Scientist: What does the binder cover on this target? The target is a bacterial protein, the Phage-Barnase-EndoU-ColicinE5/D-RelE like nuclease 3 domain-containing protein, and the binder is a nanobody. I number each chain sequentially from its first residue.

Target sequence: MKMIYSIHHIPIRITDERLYHIISNHPELQNMDDEIEKTLTDPDLIQEGDFGELLAIRLYPKTPITENKYLVVVYKETKQDGFIITAYYTSMFSKRRKVIWKR

Starting nanobody: QVQLVESGGGSAQPGGSLRLSCAVSGSIYDIVVVGWFRQAPGKQRELVARIWVGFDDTNYADSVKGRFTISRDNGWNTVYLQSNSLKPEDSAVYYCNVGSIGGGSGDSYKYWGQGTQVTVSS

Structure prediction before any mutation:
């Protein structure tokens, strides 16, 4: 199990089992552990999700799919810690969600 | 096409137990959270219990803490609500709710079941 500190200085739990499940649903994330971690620690922006989760978002000029894709890392914070839920590449993200932090 | 089917409702005596199930099927994007809500006649729908994908983090309404337990199978094909020490005020229609995210646009999706009636005699 790995812990990566969010922008809010909360340790976010990331396990090999969770990453394996994410990759099973999103095969393009195979070998993208460093990008997932970088997106958590150094996002371009963070949005509030519609269920109380957080979305860390970072643009990557080079990805396994195409150029200029956003990586979205979906996670939950509590007061003391947090955990990754899922992640995916996308060409766009919802503009209606509240931005709680941006670069 | 996503379908949520609740089961396990029915009648109980005060102090009794019921186990509710929510069967989740169809093509669904990444599930983020699954919850049980309830609505009694003349009242607003309220959250009962919620479980988050990742590390099974849970939240409970104060009125059910210590009596109700939310759980799931390994594949998230079924989510359960074990309802112990039932009271007449627990009488309501119970709804399963799934929140998901994805779909290329990164949109959020909320799915609701049709509900299952729980009736606790007074």
């Amino acid at each position: 199990m790995k812990m990566i500190y969010s922008i809010h200085h909360i340790p976010i739990r990331i396990t090999d089992e969770r990453l394996y499940h994410i990759i099973s649903n999103h095969p393009e994330l195979q070998n993208m552990d460093d990008e997932i971690e970088k997106t958590l620690t150094d996002p371009d922006l963070i949005q509030e999700g519609d269920f109380g989760e957080l979305l860390a978002i970072r643009l990557y000029p080079k990805t396994p799919i195409t150029e200029n894709k956003y990586l979205v890392v979906v996670y939950k914070e509590t007061k003391q810690d947090g955990f990754i839920i899922t992640a995916y590449y996308t060409s766009m993200f919802s503009k209606r969600r509240k931005v709680i932090w941006k670069r | 096409q996503v379908q949520l089917v609740e089961s396990g409702g029915g009648s109980a005596q005060p102090g009794g137990s019921l186990r509710l199930s929510c069967a989740v099927s169809g093509s669904i994007y990444d599930i983020v959270v699954v919850g049980w809500f309830r609505q009694a006649p003349g009242k607003q729908r309220e959250l009962v219990a919620r479980i988050w994908v990742g590390f099974d983090d849970t939240n409970y309404a104060d009125s059910v803490k210590g009596r109700f337990t939310i759980s799931r199978d390994n594949g998230w094909n079924t989510v359960y609500l074990q309802s112990n020490s039932l009271k007449p005020e627990d009488s309501a229609v119970y709804y399963c709710n799934v929140g998901s995210i994805g779909g290329g646009s990164g949109d959020s999706y909320k799915y609701w079941g049709q509900g299952t009636q729980v009736t606790v005699s007074s």

Colleague: It covers a face built mostly of strands and loops. On the target, F51 sits in a loop beside D50, G52 and E53, next to strand residues K76, F83, I85 and T86. The binder's V32 and V33 (CDR1) and W52 (CDR2) lie over that greasy centre. F55 (CDR2) reaches M1, R13, T15 and F83. In CDR3, S108 hydrogen-bonds to the target's D50 and R97, while the backbones of G104 and G106 bond to T90 and R97. No measured affinities support any of this: the structures and the binding outcomes are all computed.

Scientist: Take V32I with K110R. One adds a little grease in CDR1, the other swaps one positive side chain for another in CDR3.

Colleague: Computed binding goes up, and this mutant becomes the incumbent. I32 keeps V32's contacts with F51, E53 and I85. K110 only rests against F51; R110 does that and also hydrogen-bonds to the backbone of D50. That extra bond probably helps, though the pair is not separated.

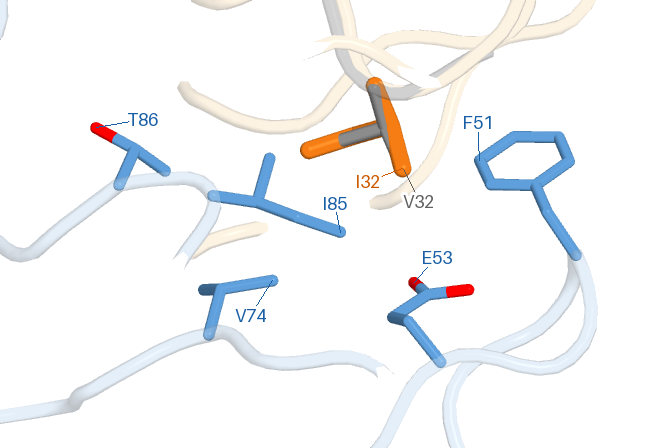
Close-up of V32I, with the old side chain gray, the new one orange and target residues F51, E53, V74, I85 and T86 blue. Each close-up shows one of several predicted models, with close polar atoms joined by dashes; the text goes by what most predictions agree on, which may be fewer bonds.

Scientist: And three CDR3 replacements together, S100R, S108L and R110H?

Colleague: This mutant scores far below the incumbent, which stays. The model can't settle on a reliable pose, so there are no new contacts to read. What is at stake is clear: S108 bonds to D50 and R97, and R110 to D50's backbone, while S100 only grazes F51. A likely factor is that leucine's side chain can't hydrogen-bond as serine's does.

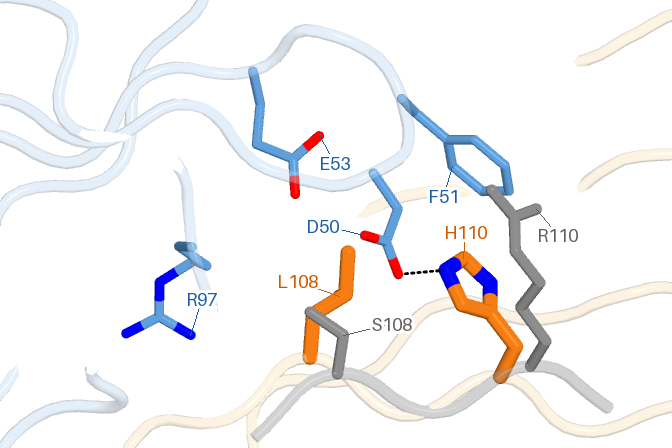
Close-up of S108L and R110H with target residues D50, F51, E53 and R97.

Scientist: What about V33F in CDR1 with G54S in CDR2?

Colleague: The modelled interaction gets much weaker, so the incumbent holds. F33 still lies against F51, and S54 even gains contact with F83 and a hydrogen bond to the backbone of I84. Yet I32 loses E53, W52 loses G52 and V53 loses I85. Perhaps the larger ring at 33 crowds its neighbours.

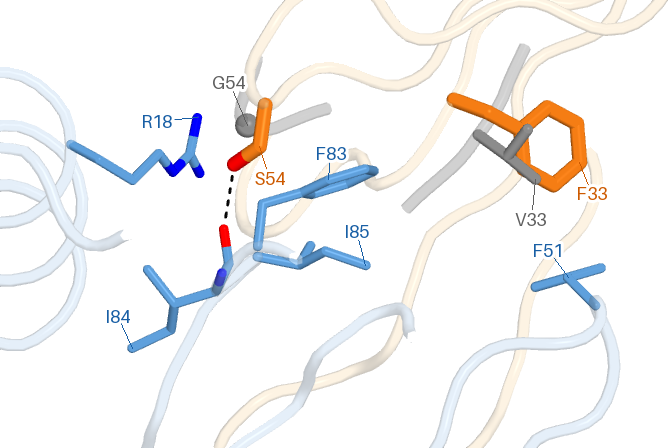
Close-up of G54S and V33F with target residues R18, F51, F83, I84 and I85.

Scientist: Suppose CDR1 takes I31L and I32R.

Colleague: The pair is predicted to weaken binding greatly, and it is not kept. Again no dependable pose emerges. I31 makes only slight contact with I85, but I32 sits against F51, E53 and I85. Arginine's charge probably suits the greasy part of that pocket poorly.

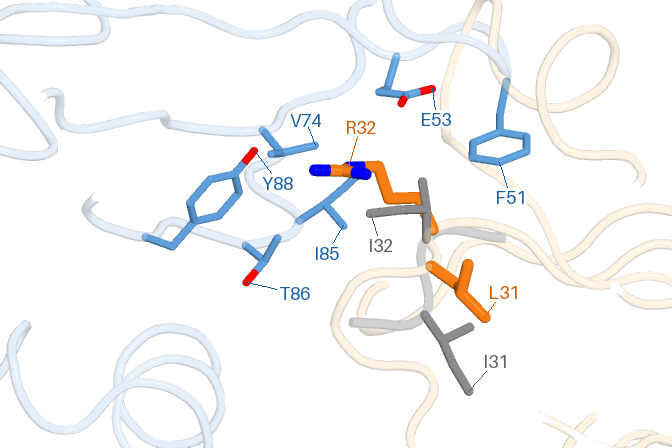
Close-up of I32R and I31L, laid onto the earlier design's pose, with target residues F51, E53, V74, I85, T86 and Y88.

Scientist: D57G and S105T are next, in CDR2 and CDR3.

Colleague: Computed binding is essentially unchanged, and the incumbent stays. G57 mostly gives up D57's contact with F83, and T105 touches only M92, where S105 lightly met T90, M92, F93 and S94. Elsewhere, I101 gains contact with V74. Neither edited position seems to carry much of the interface here.

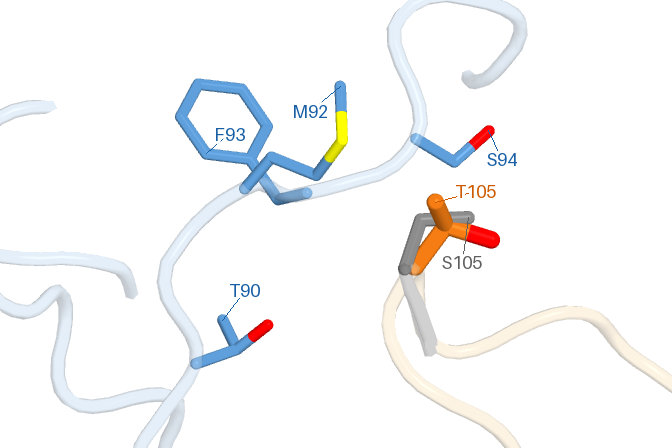
Close-up of S105T with target residues T90, M92, F93 and S94.

Scientist: Then I32P, F55Y and G106P, one in each CDR?

Colleague: It scores far below the incumbent and is dropped, with no trustworthy pose. Before the change, I32 covers F51, E53 and I85, F55 covers R13, T15 and F83, and G106 bonds to R97 through its backbone. Proline restricts the backbone, which may hurt at 32 and 106, but the mutant can't say which replacement matters most.

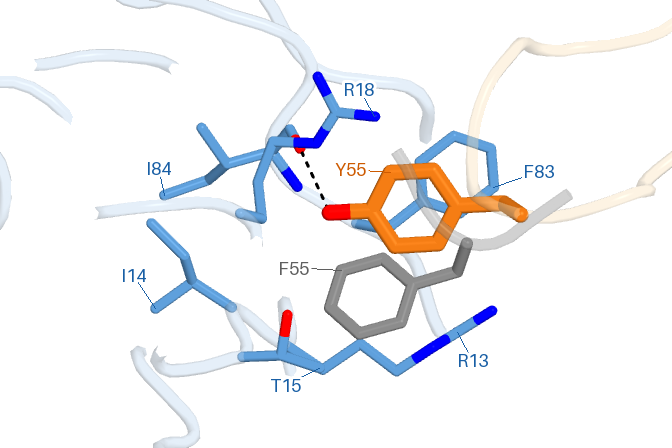
Close-up of F55Y with target residues R13, I14, T15, R18, F83 and I84.

Scientist: What do V33T in CDR1 and Y109P in CDR3 do?

Colleague: Predicted binding falls sharply, so the incumbent remains. The contacts don't explain it. T33 still meets F51, and P109 grazes it just as Y109 does. D30 loses H26 and W52 loses G52, but D57 gains a salt bridge with K76, D107 gains one with R96, and S108's backbone bonds to D50.

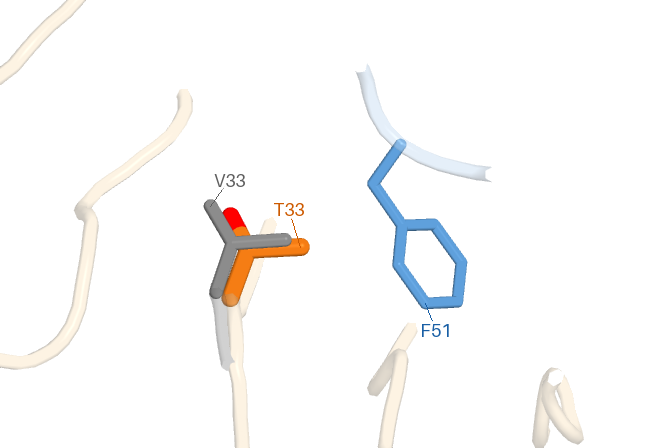
Close-up of V33T with target residue F51.

Scientist: Now D30H in CDR1, where D30 bonds to H26 and T86, together with G102D in CDR3.

Colleague: Computed binding goes up, and this mutant is the new incumbent. H30 gives up H26, keeps its hydrogen bond to T86 and now also lies against Y88. An aromatic ring beside a tyrosine is a plausible gain. D102 has no steady target contact, just like G102, so its share is unknown. I101 also reaches V74, and G103's backbone bonds to T90.

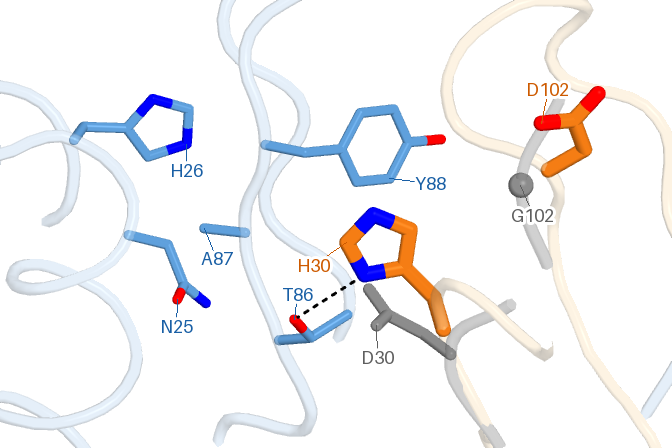
Close-up of D30H and G102D with target residues N25, H26, T86, A87 and Y88.

Scientist: Two CDR3 replacements, I101W and G104T: does more side chain help there?

Colleague: The mutant is predicted to bind far more weakly, and the incumbent stays. The model loses its confident placement. I101 rests on V74 and Y88, and G104 just brushes T90 and M92. Tryptophan may simply be too big for I101's place.

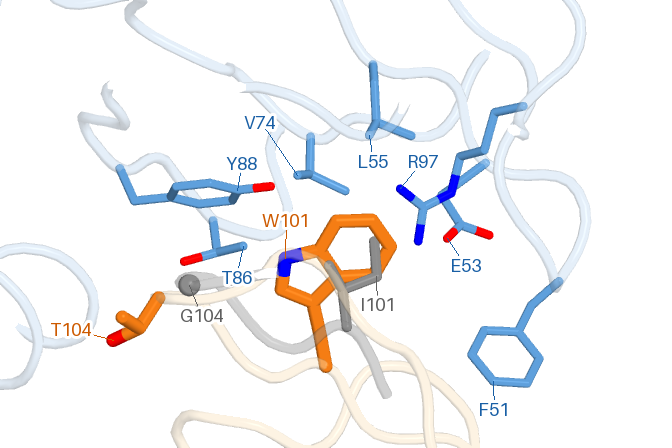
Close-up of I101W and G104T with target residues F51, E53, L55, V74, T86, Y88 and R97.

Scientist: What if G104 becomes phenylalanine and S108 becomes valine?

Colleague: The modelled interaction is much weaker, so neither replacement is carried forward. V108 keeps its contact with D50 and F51 but loses the hydrogen bonds to D50 and R97, which a valine side chain can't make. F104's backbone bonds to T90, while G103's bond to T90 disappears and W52 loses G52.

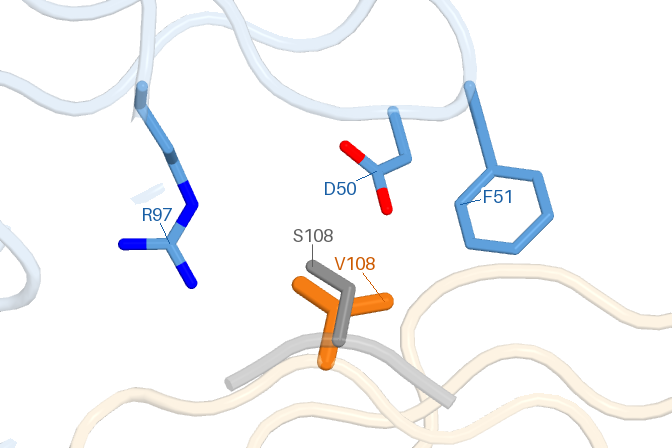
Close-up of S108V with target residues D50, F51 and R97.

Scientist: Consider H30D, I32V and V33I, all in CDR1. Two of them restore the starting residues.

Colleague: This one scores below the incumbent, a plain loss rather than a collapse. D30 bonds to N25, H26 and T86 but gives up Y88, V32 loses E53, and I33 still meets F51. W52 gains E53, F55 drops M1 and T15, and G103 loses its bond to T90. More hydrogen bonds at 30 evidently don't make up for the rest.

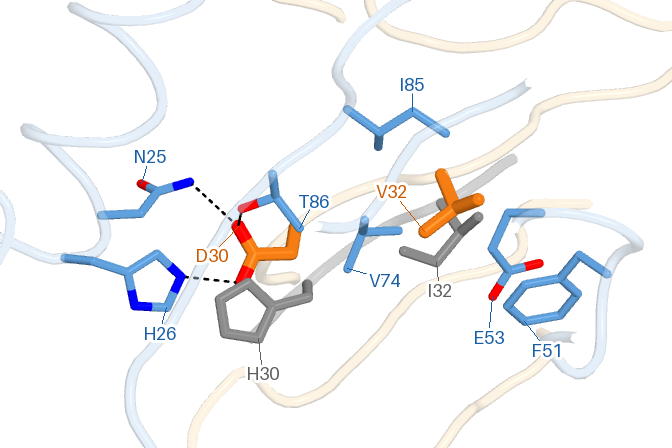
Close-up of H30D and I32V with target residues N25, H26, F51, E53, V74, I85 and T86.

Scientist: How does the interface take W52I in CDR2, with S105D and Y109F in CDR3?

Colleague: Badly: predicted binding drops a long way, and the incumbent is untouched. W52 spans F51, G52, K76, F83 and I85; I52 keeps only F83. V53 also loses I85, and F55 loses M1 and R13. D105 and F109 make only light contact, and Y29's new contact with N25 doesn't compensate. Isoleucine is probably too small to cover what tryptophan covers.

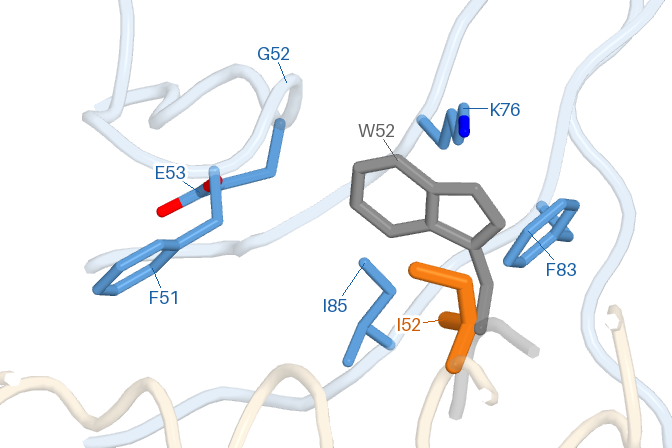
Close-up of W52I with target residues F51, G52, E53, K76, F83 and I85.

Scientist: And W52F, which keeps an aromatic ring, paired with D57G?

Colleague: Computed binding barely moves, so the incumbent keeps its place. F52 still covers F51, K76 and F83, though not G52 or I85, and G57 only skims F83. R50 gains a hydrogen bond to F51's backbone but comes close to K76, which has the same charge. A smaller aromatic ring seems able to do most of tryptophan's work.

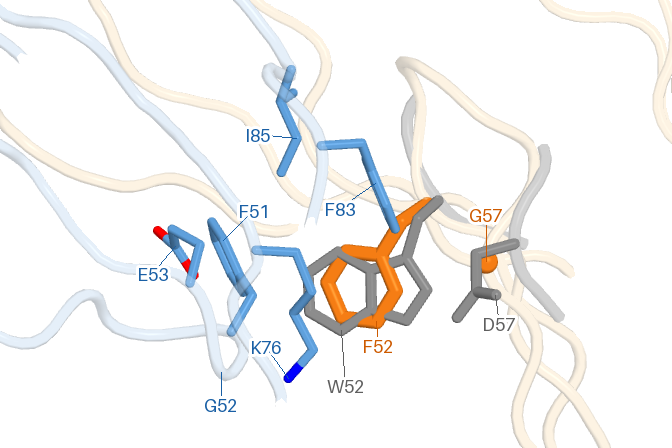
Close-up of W52F and D57G with target residues F51, G52, E53, K76, F83 and I85.

Scientist: Back to CDR3, with G99L and S108L.

Colleague: The mutant lands far below the incumbent in predicted binding, and is set aside. Its pose is unreliable. G99 has only slight contact with F51, whereas S108 holds D50 and R97. Losing serine's polar group is again a likely cost, though G99L may add its own.

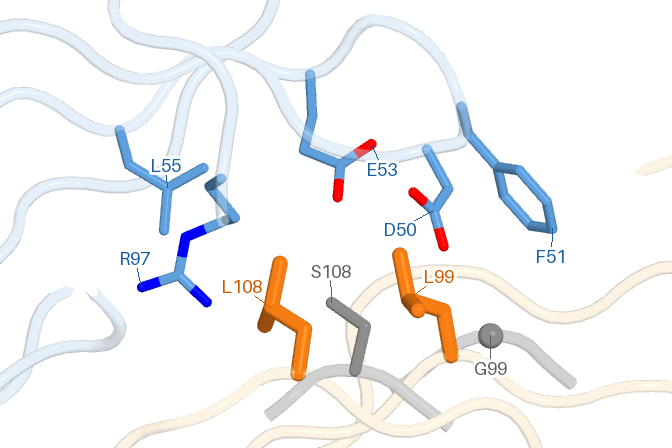
Close-up of S108L and G99L with target residues D50, F51, E53, L55 and R97.

Scientist: V53M in CDR2, with G99N and I101W in CDR3?

Colleague: Predicted binding is much weaker, and the incumbent stands. No firm pose survives to compare with V53 on I85, I101 on V74 and Y88, and G99 near F51. Tryptophan's bulk at 101 is a reasonable suspect, but three replacements share the result.

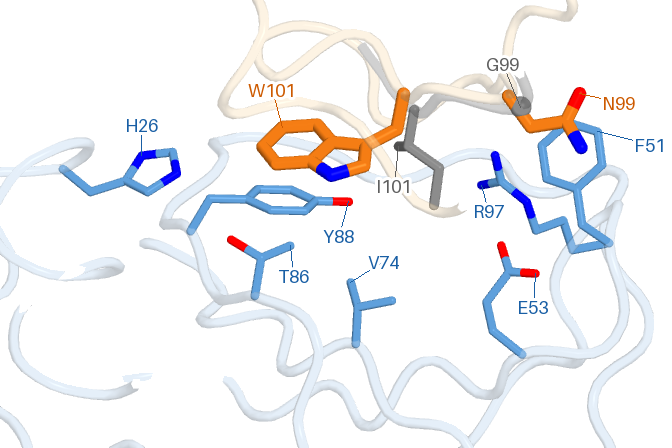
Close-up of I101W and G99N with target residues H26, F51, E53, V74, T86, Y88 and R97.

Scientist: Try F55L and D57N in CDR2, with G104S in CDR3.

Colleague: The trio is predicted to strengthen binding, and it becomes the incumbent. L55 keeps M1, R13 and F83 and lets go of T15. N57 still rests on F83 without aspartate's charge, and S104 brushes T90 and M92 as G104 does. Contacts this similar don't explain the gain, or show which replacement brings it.

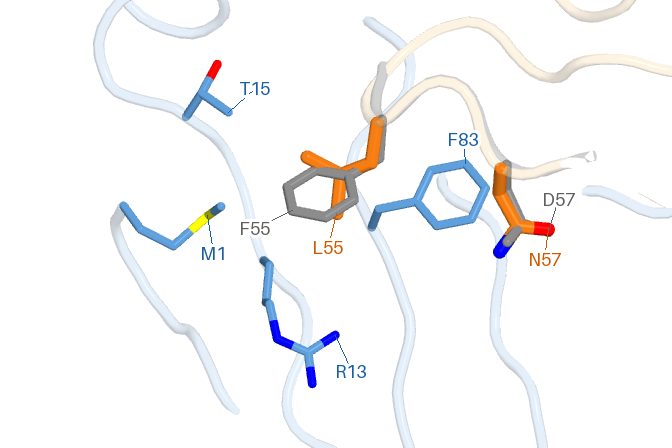
Close-up of F55L and D57N with target residues M1, R13, T15 and F83.

Scientist: Then I32V, L55F and R110K, which return all three positions to their starting residues?

Colleague: They score far below the incumbent, which stays. The binder now sits differently on the target: V32 meets Y88, F55 meets R18, and K110 has no steady contact, so R110's bond to D50's backbone is gone. With the whole pose changed, no single replacement can be blamed.

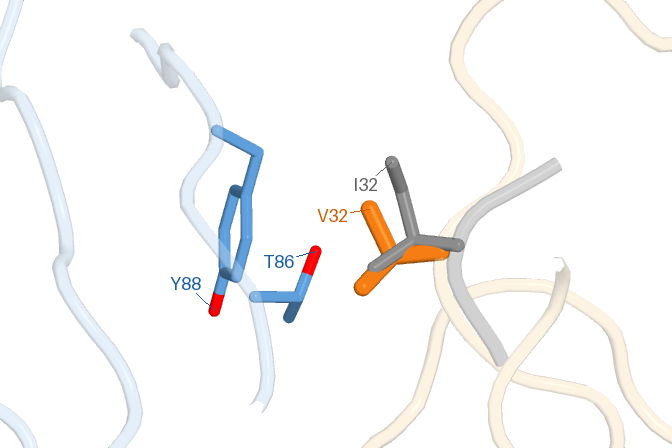
Close-up of I32V, the old binder laid onto the new pose, with target residues T86 and Y88.

Scientist: And G99N, S100W and S108A in CDR3?

Colleague: The modelled interaction becomes far weaker, and the incumbent is kept. A108 still touches D50 and F51 but loses both hydrogen bonds, as expected when serine's hydroxyl goes. N99 gains F51, W100 only grazes it, and Y29 picks up N25. Meanwhile H30 loses T86, V33 loses F51 and W52 loses G52.

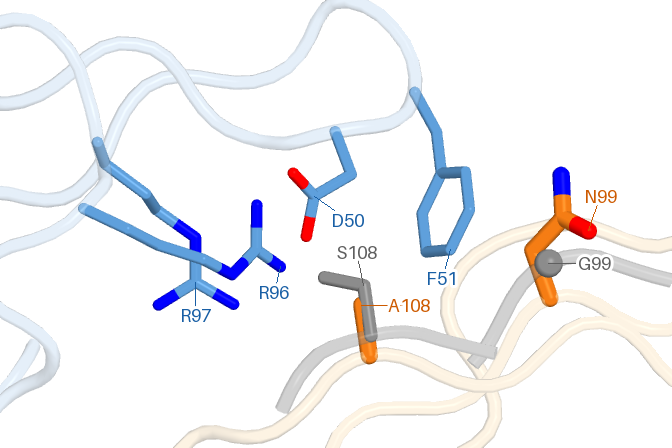
Close-up of S108A and G99N with target residues D50, F51, R96 and R97.

Scientist: So which design comes out on top?

Colleague: The incumbent carrying F55L, D57N and G104S, on top of V32I, K110R, D30H and G102D. Its computed binding is far above the start's, and its modelled interface is confident.

Final nanobody: QVQLVESGGGSAQPGGSLRLSCAVSGSIYHIIVVGWFRQAPGKQRELVARIWVGLDNTNYADSVKGRFTISRDNGWNTVYLQSNSLKPEDSAVYYCNVGSIDGSSGDSYRYWGQGTQVTVSS

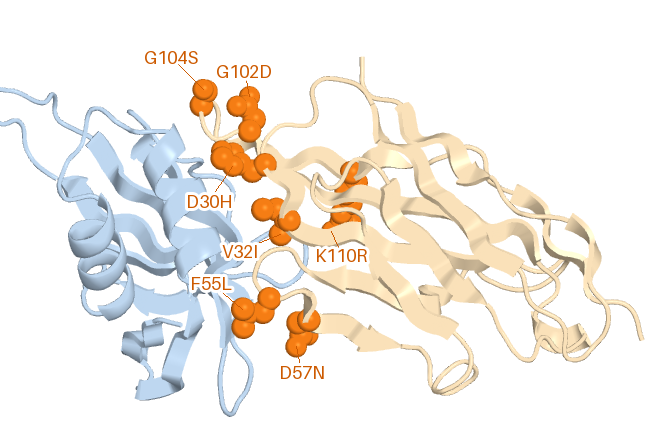
The whole final complex, with the target pale blue, the binder pale orange and the side chains that differ from the start as orange spheres.

Scientist: What does this target want from a binder?

Colleague: The predictions favor a greasy centre with polar anchors around it. Over F51, F83 and I85, they favor isoleucine at 32, valine at 33 and a broad aromatic at 52. Phenylalanine is tolerated at 52 alongside D57G, but isoleucine appears only in a much weaker mutant. Arginine or proline at 32, and phenylalanine, threonine or isoleucine at 33, all occur in losing mutants.

Scientist: And the anchors?

Colleague: Serine at 108 is the most consistent: leucine, valine and alanine there all come with large predicted losses, though always beside other replacements. R110 adds a bond to D50's backbone, and both lysine and histidine in its place appear in losing mutants. The backbones of G103 and G106 reach T90 and R97, so proline at 106 looks risky. D107 pairs with R96 in the final model.

Scientist: And the edges?

Colleague: Histidine at 30 suits T86 and Y88, and leucine at 55 suits M1, R13 and F83. Position 57 is forgiving: glycine is neutral in two pairs, and asparagine is part of a gain. At 104, serine is in a winning mutant, threonine and phenylalanine in losing ones. Avoid tryptophan at 101, and be wary of replacing G99. Most of these replacements are tested in company, so each is a lead, not a proven single effect.